Designing a minibinder for an ASCH domain-containing protein

The target was an ASCH domain-containing protein from Actinomycetota, and the sequence used may represent just one of its domains. The binding site spanned helices, strands and loops, mixing hydrophobic side chains with charged residues and accessible backbone groups.

Target sequence: MRPTKPDKSLDTSAAPAGQVVFRAVDHVVIRKLEHLTGSAGAPSVGFAVETRDRPGPAHKGGAFEGDVVHIQLHGGLIVARAKVRIGYVMEYSNIQEVRARTRGSALHGVADFWKGRPRYGYAALAALTEETWVQPPYWGGPRTYGYEWVLLDDVKKRATWLDKREPPRGDTADLPTRFRRWLTATTAKA

Starting minibinder, 64 residues long: MDEKMEEVFEFAVAIEPSALPIYNKWKSGELNNRESLEALKELLEAVGNEPARGLIEIIEEMLQ

This is the structural model for those sequences.
């Protein structure tokens, strides 16, 4: 009796032998540093948010209590981690409807975060808890323009974002190159 | 220069989250580029690990 690989992406009611075993789904949320709040002791990310003019990956896949969320800065480093407390998907006709769902969080007050988003469309949200800084930080996966929330719902994606210890392929500016090298050396020894 | 400052701050916060208040002061205009880089250097000197020393080298080049 061999177990299938565990997965936590959906509610898995008891199922017979040969069942689909949902693996735990991790999430990567891409966030600009200027939208990241917090203190030396803990980040205050507040929410994961995806808004698009059509149903995006997070709207389709959702986020569930206990799912792990990794926070990746635009420069590529994963610097924080949290857990989903509660997930929510919605169709919206005014971006302020989405923002209102984040009331009480630091993200609600970050006005610039809400600019430039589709006026109507599809959203996914996840309230976050257990937020902590990741030390040492490490390089995450490649950013796709326009995608701010990645579901790590298969082994290859998970490896790309969480097991990869080198920066994505790209031009070697002095500053980025030096930090890619130090991060690799630091994380390899840990 | 502003793009370069953003990148330096991303690395600084990644190394040491206490850099975040310095970043906020830079974004608000309370600190200019030079003041911010000097504050970051002081913070990173206190951290003292290898990544911090590497970023200090970059900051020193920017201060010249």
């Amino acid at each position: 009796m061999r177990p299938t690989k565990p997965d936590k992406s959906l509610d898995t009611s008891a199922a017979p032998a040969g069942q689909v075993v949902f693996r735990a789904v991790d999430h990567v949320v891409i966030r600009k540093l200027e939208h990241l709040t917090g203190s030396a002791g803990a980040p205050s990310v507040g929410f994961a948010v995806e808004t698009r003019d059509r149903p995006g990956p997070a709207h389709k896949g959702g986020a569930f209590e206990g799912d792990v969320v990794h926070i990746q800065l635009h420069g590529g480093l994963i610097v924080a981690r949290a857990k989903v407390r509660i997930g929510y998907v919605m169709e919206y006709s005014n971006i302020q409807e989405v923002r209102a769902r984040t009331r009480g969080s630091a993200l609600h007050g970050v006005a610039d975060f809400w600019k430039g988003r589709p006026r109507y469309g599809y959203a996914a949200l996840a309230a976050l808890t257990e937020e902590t800084w990741v030390q040492p930080p490490y390089w995450g996966g490649p950013r796709t323009y326009g995608y701010e929330w990645v579901l790590l719902d298969d082994v290859k994606k998970r490896a790309t974002w969480l097991d990869k210890r080198e920066p994505p392929r790209g031009d070697t500016a002095d500053l980025p190159t030096r930090f890619r090298r130090w991060l690799t050396a630091t994380t390899a020894k840990a | 220069m502003d793009e370069k400052m953003e990148e330096v701050f991303e690395f600084a916060v990644a190394i040491e989250p206490s850099a975040l208040p310095i970043y906020n002061k830079w974004k608000s205009g309370e600190l200019n580029n030079r003041e911010s880089l000097e504050a970051l250097k002081e913070l990173l000197e206190a951290v003292g690990n290898e990544p911090a020393r590497g970023l200090i080298e970059i900051i020193e080049e920017m201060l010249q």

All structures and outcomes here were computed, so each verdict describes how good an interface looked in prediction, without support from any experiment.

At the start, the binder's first helix laid Glu10, Phe11 and Ala14 across target residues including Leu33, Leu77 and Pro137. Its second helix met the target's Glu34 and Trp133, and its fourth reached Leu175 and Phe179. Each variant below added mutations to the binder that was the best design so far.

1. Lysine 4 to leucine, together with asparagine 24 to arginine, was predicted to be advantageous. In the first helix, Lys4 had only grazed the target's Leu175, whereas leucine settled against it, pairing two hydrophobic side chains. In the second helix, Asn24 had lacked a steady partner, but the longer arginine hydrogen-bonded to the backbone of target Leu36. Either gain may have outweighed some packing lost by the binder's Ile15 and Leu20. Both mutations were kept.

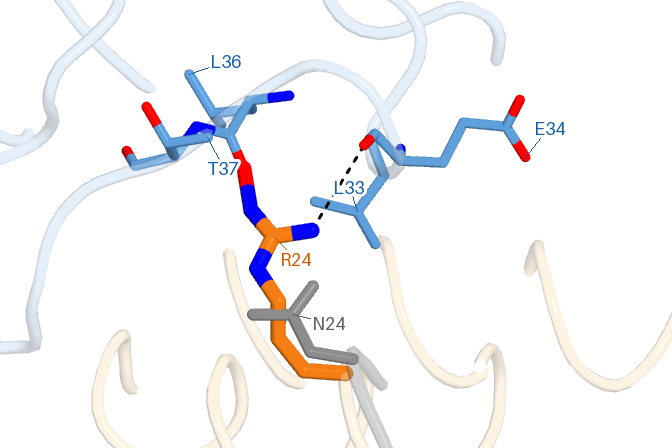
Asparagine 24 to arginine, with the old side chain in gray, the new one in orange, and target residues Leu33, Glu34, Leu36 and Thr37 in blue. Throughout, dashed lines are the polar contacts of just the one model drawn; the discussion ignores those that don't recur across predictions.

2. Changing glutamate 7 to tyrosine and alanine 14 to methionine was predicted to be severely damaging. Glu7 had no stable contact at this stage, but Ala14 rested on the target's Pro137 and made a backbone hydrogen bond to Gln135. The variant could not be placed reliably on the target, perhaps because methionine needed more room than this close approach allowed.

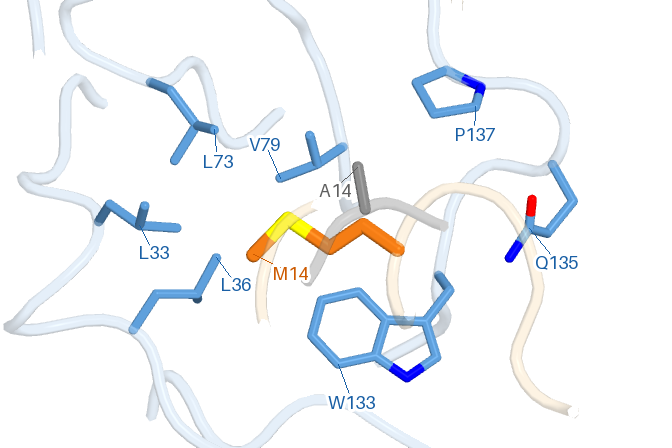
Alanine 14 to methionine, with target residues including Val79, Gln135 and Pro137.

3. Glutamate 10 to glutamine, paired with alanine 14 to methionine, was also predicted to be highly damaging. Glu10 had lain against the target's Leu33 and Leu73 while hydrogen-bonding to the Gly75 backbone. No dependable binding arrangement emerged. The recurring methionine was a natural suspect, although removing the glutamate's charge may also have mattered.

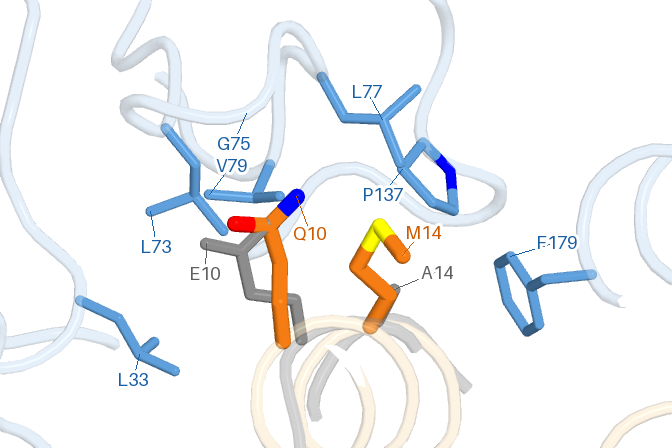
Glutamate 10 to glutamine and alanine 14 to methionine, with the target's Leu33, Leu73, Gly75 and Pro137.

4. Leucine 4 to isoleucine and glycine 48 to aspartate were predicted to be tolerated, leaving the design about level. Isoleucine only brushed the target's Leu175, where leucine had packed, and loop position 48 had no lasting target contact in either form. With no clear gain, neither mutation was kept.

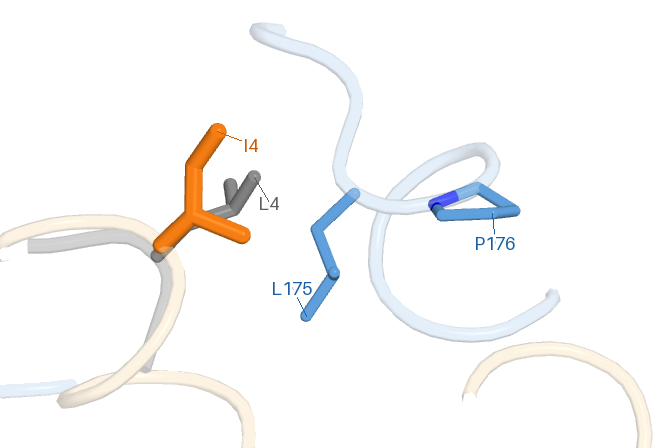
Leucine 4 to isoleucine beside the target's Leu175 and Pro176.

5. For alanine 14 to isoleucine with proline 51 to phenylalanine, the predicted effect was severely damaging. Pro51, in a binder loop, had rested on the target's Trp182, and Ala14 on Pro137. The variant's placement was too uncertain to read new contacts from, though extra bulk at position 14 was again a plausible cause.

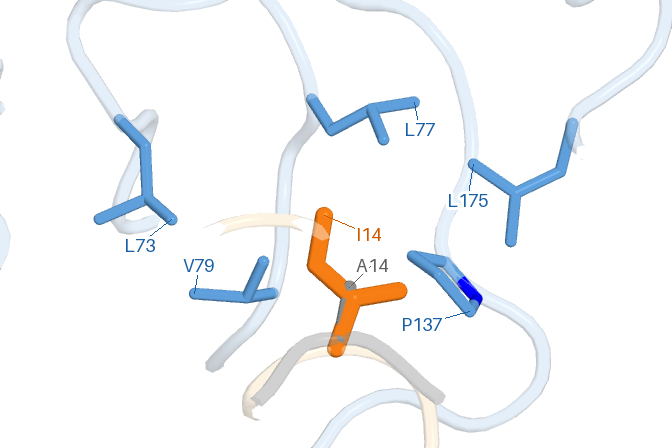
Alanine 14 to isoleucine, shown with the target's Leu73, Leu77, Val79 and Pro137.

6. Alanine 14 to phenylalanine came with serine 18 to tryptophan, a combination predicted to be strongly damaging. Ser18, in the second helix, had only skimmed the target's Ala40. With two large aromatic rings replacing small side chains, the binder found no convincing position, and either ring could have been responsible.

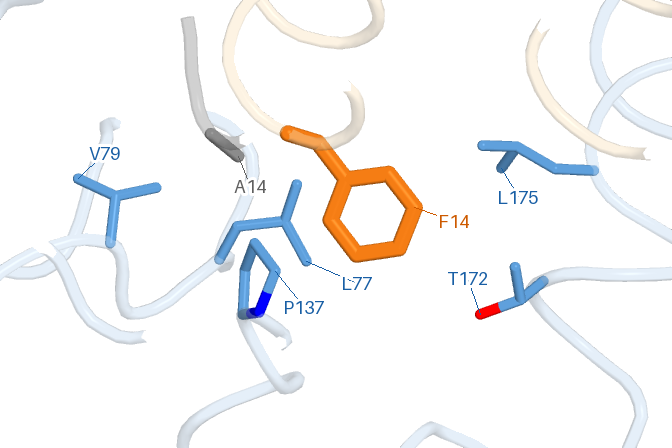
Alanine 14 to phenylalanine, with the target's Leu77, Val79, Pro137 and Leu175.

7. Isoleucine 15 to leucine and proline 51 to tyrosine were predicted to be advantageous. Position 15 traded packing on the target's Trp182 for Pro137, while Tyr51 gave up proline's Trp182 contact and only lightly touched target Phe179. Leucine's different branching may have suited the surface around Pro137, but the two effects were not separated. Both mutations were carried forward.

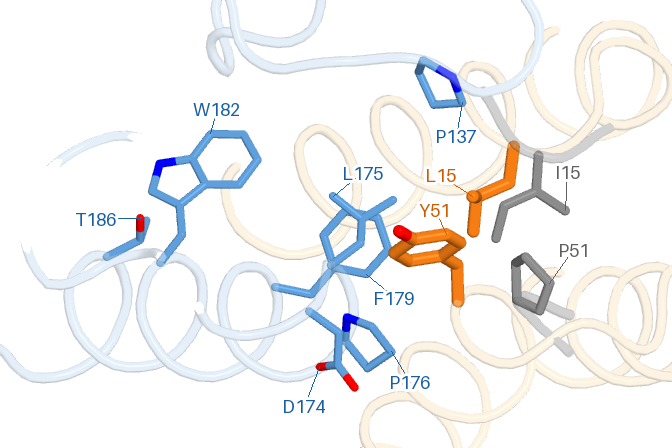
Proline 51 to tyrosine and isoleucine 15 to leucine, with the target's Pro137, Phe179 and Trp182.

8. Mutating glutamate 10 to glycine and leucine 20 to isoleucine was predicted to be very damaging. Glutamate had packed against the target's Leu33, Leu73 and His74 and hydrogen-bonded to the Gly75 backbone. Glycine, which lacks a side chain and tends to weaken helices, made only glancing contacts. Meanwhile, binder position 20 moved from the target's Trp133 to Thr37, so the cost may have been shared.

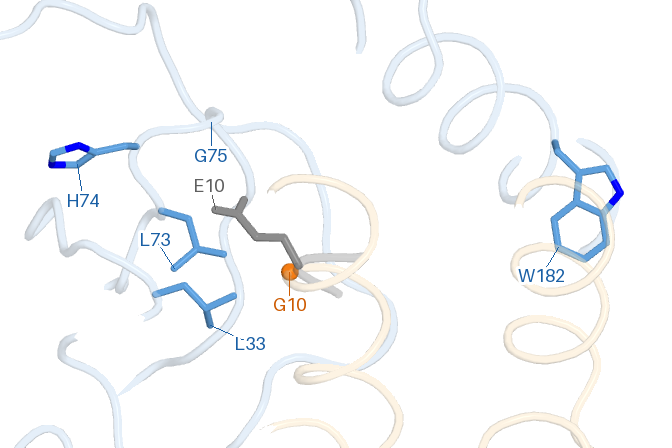
Glutamate 10 to glycine near the target's Leu33, Leu73, His74 and Gly75.

9. Phenylalanine 11 to isoleucine plus alanine 14 to threonine was predicted to be severely damaging. The phenyl ring had spanned the target's Leu77, Trp139 and Phe179, whereas the smaller isoleucine reached only Phe179. Thr14 preserved the contacts with target Gln135 and Pro137 but exchanged Leu77 for Val79. Lost aromatic coverage and crowding by the branched threonine were both reasonable explanations.

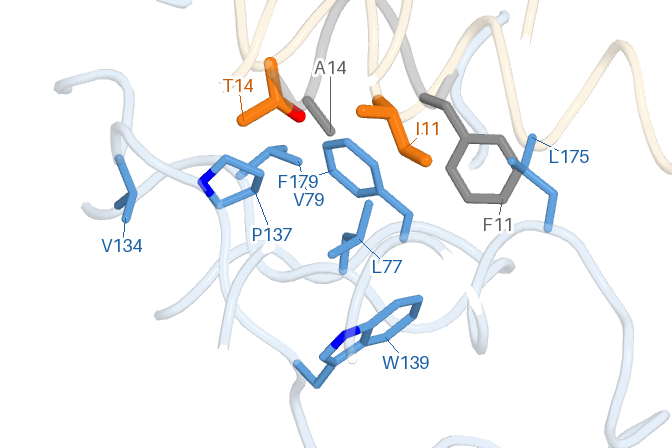
Alanine 14 to threonine and phenylalanine 11 to isoleucine, with the target's Leu77, Val79, Trp139 and Phe179.

10. Together, alanine 14 to glutamine and arginine 24 to leucine were predicted to be highly damaging. The binder shifted, and Gln14 took over the contacts with target Leu73 and Gly75 that its own Glu10 had held. Leu24 lay against the target's Ala40 and Trp133, but its side chain could not replace arginine's hydrogen bond, by then directed at the Gly38 backbone. The new contacts apparently did not repay those displaced.

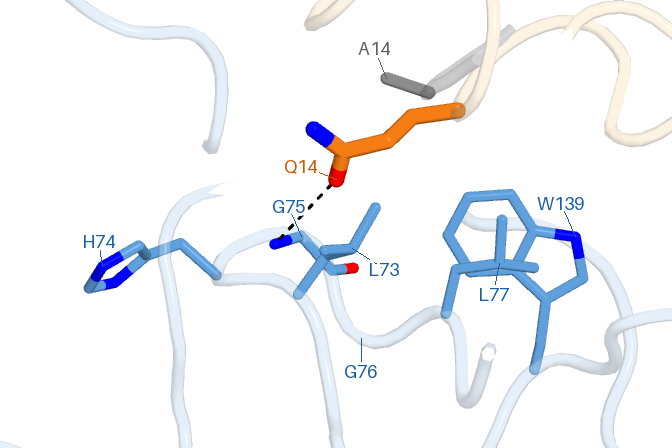
Alanine 14 to glutamine near the target's Leu73, Gly75 and Leu77, with the old binder overlaid on the new pose.

11. Asparagine 49 to serine and methionine 62 to leucine were predicted to be advantageous. Neither loop position 49 nor position 62 in the fourth helix held a steady target contact before or after, so their own contacts did not explain the gain. The binder did move: Glu7 formed a salt bridge with target Arg178, Glu10 added a hydrogen bond to the target's His74 backbone, and Phe11 exchanged target Phe179 for Asp174. The benefit may have been indirect, and both mutations were retained.

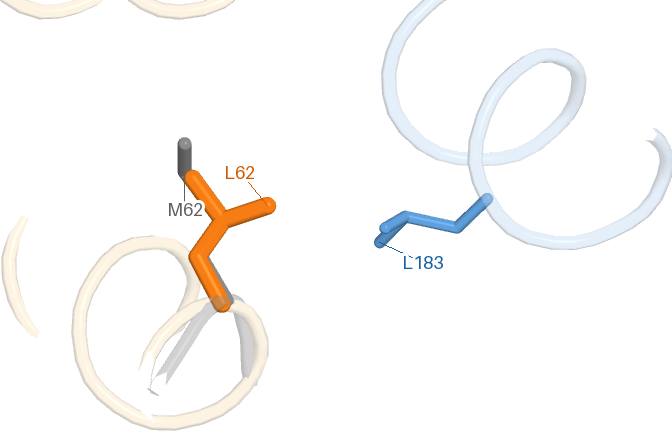
Methionine 62 to leucine near the target's Leu183, with the old binder superimposed on the new pose.

12. Reverting leucine 4 to lysine and tyrosine 51 to proline was predicted to be damaging. In the best design so far, Leu4 had come to rest on the target's Phe179 and Trp182, and Tyr51 on its Pro136, Pro167 and Pro168. The variant shifted, leaving Lys4 without a stable partner and Pro51 against target Trp182, Leu183 and Thr186. Aromatic rings pack well on prolines, so losing that match, leucine's hydrophobic contacts, or both probably hurt.

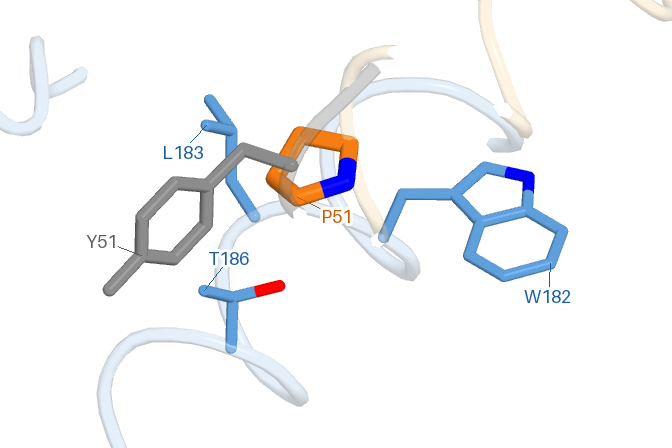
Tyrosine 51 to proline beside the target's Trp182, Leu183 and Thr186, with the old binder laid over the new pose.

13. The pairing of glutamate 7 to isoleucine with alanine 14 to threonine was predicted to be strongly damaging. Ile7 reached the target's Phe179 but forfeited the salt bridge to Arg178. Thr14 touched target Leu77, Val79 and Pro137, yet lost the backbone hydrogen bond to Gln135. Added hydrophobic contact seemed a poor trade for these polar links.

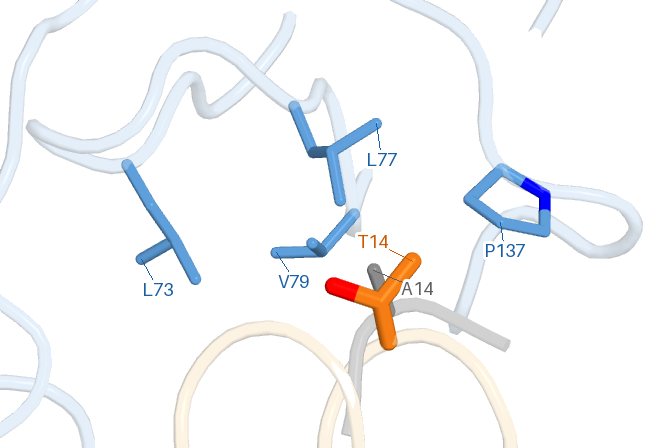
Alanine 14 to threonine among the target's Leu73, Leu77, Val79 and Pro137.

14. Leucine 15 to alanine and glutamate 57 to alanine were predicted to be damaging. Leu15 had leaned on the target's Pro137, and Glu57, in the fourth helix, on Thr172. Ala15 merely grazed target Gln135 and Ala57 had no consistent partner, suggesting that methyl groups were too short to bridge these gaps.

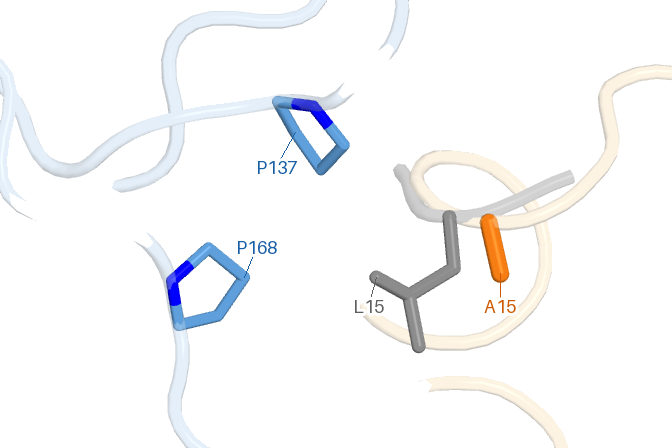
Leucine 15 to alanine, with the target's Pro137 and Pro168.

15. With glycine 54 to alanine and isoleucine 58 to valine, both in the fourth helix, the change was predicted to be damaging. Gly54 had made a backbone-to-backbone hydrogen bond with target Gly170, which alanine lost, possibly because its methyl group prevented so close an approach. Ile58 had covered the target's Thr172, Leu175 and Phe179, while the shorter valine met Leu183 instead.

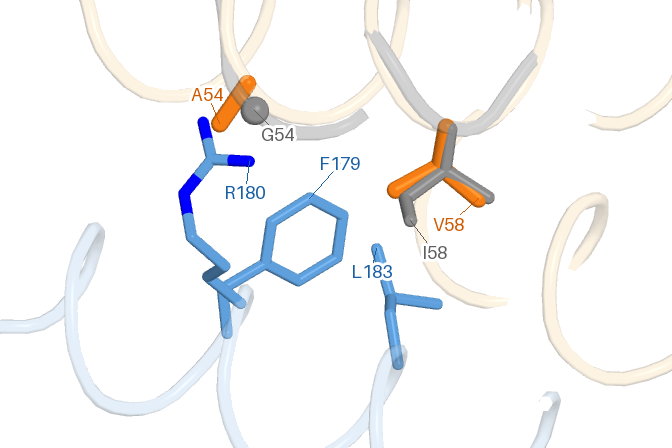
Isoleucine 58 to valine and glycine 54 to alanine near the target's Phe179, Arg180 and Leu183, with the old binder overlaid on the new pose.

16. Glutamate 3 to aspartate, alongside glutamate 10 to leucine, was predicted to be damaging. The binder shifted, and Asp3 packed against target Trp182, which Glu3 had scarcely reached. Leu10 still contacted the target's Leu33 and Leu73 but could not hydrogen-bond to the His74 and Gly75 backbone. This suggested that glutamate's polar tip mattered as well as its carbon stem.

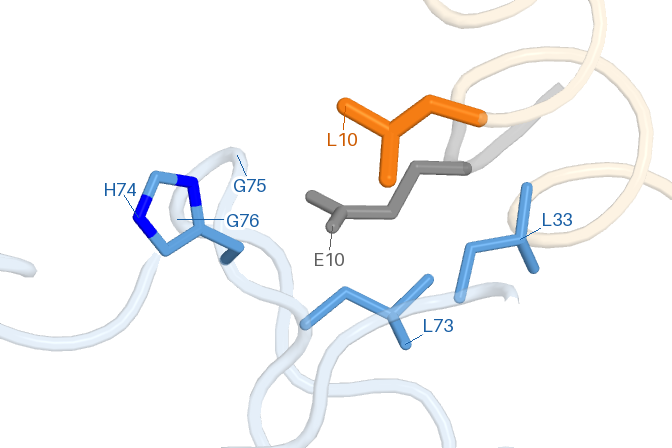
Glutamate 10 to leucine, with the target's Leu33, Leu73, His74 and Gly75.

17. Changing proline 17 to asparagine and glutamate 61 to asparagine was predicted to be severely damaging. In the second helix, Asn17 kept proline's contacts with target Ala40 and Trp133 and added a hydrogen bond to Gln135. In the fourth, Asn61 lost the salt bridge to target Arg180. The binder also moved, breaking the link between its Glu7 and target Arg178. Losing charge pairing, proline's rigidity, or both may have been the cause.

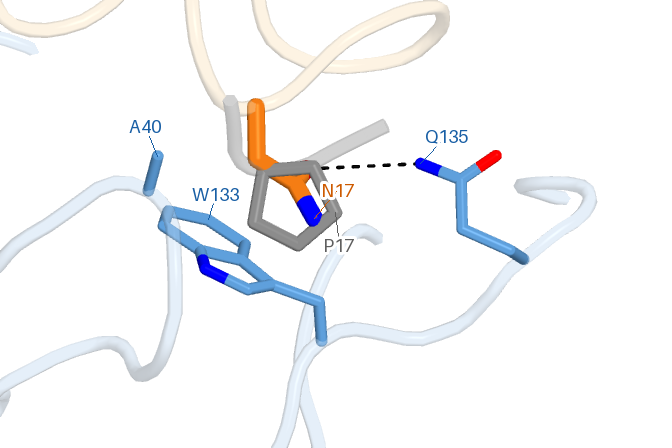
Proline 17 to asparagine beside the target's Ala40, Trp133 and Gln135.

The best design overall was variant 11, which carried Leu4, Leu15, Arg24, Ser49, Tyr51 and Leu62 as its changes. Its interface was modelled with confidence and predicted to be far better than the starting one.

Final sequence: MDELMEEVFEFAVALEPSALPIYRKWKSGELNNRESLEALKELLEAVGSEYARGLIEIIEELLQ

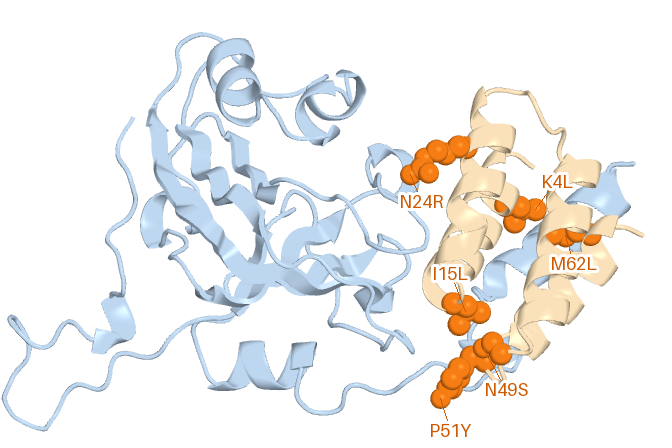
The whole final complex, with the target in pale blue, the binder in pale orange, and side chains that differ from the start as orange spheres.

For this target, the predictions favored an interface built around the binder's first helix. Glu10 combined packing with hydrogen bonds to the target's His74 and Gly75 backbone, Phe11 spread an aromatic ring over target Leu77 and Trp139, and little Ala14 sat close to target Pro137. Every variant with a larger residue at position 14 fared far worse, although each also carried another mutation.

Around that core, the favored binder had hydrophobic side chains at 4, 15 and 58, proline at 17, tyrosine at 51 against the target's prolines, and glycine at 54 where the backbones met. Its Arg24 reached a target loop's backbone, while Glu7 and Glu61 paired with the target's Arg178 and Arg180. Because mutations came in pairs, these individual preferences remained inferences. The predictions argued against adding bulk at 14, trimming well-packed side chains, or giving up the glutamates' hydrogen bonds and salt bridges for hydrophobic contact alone.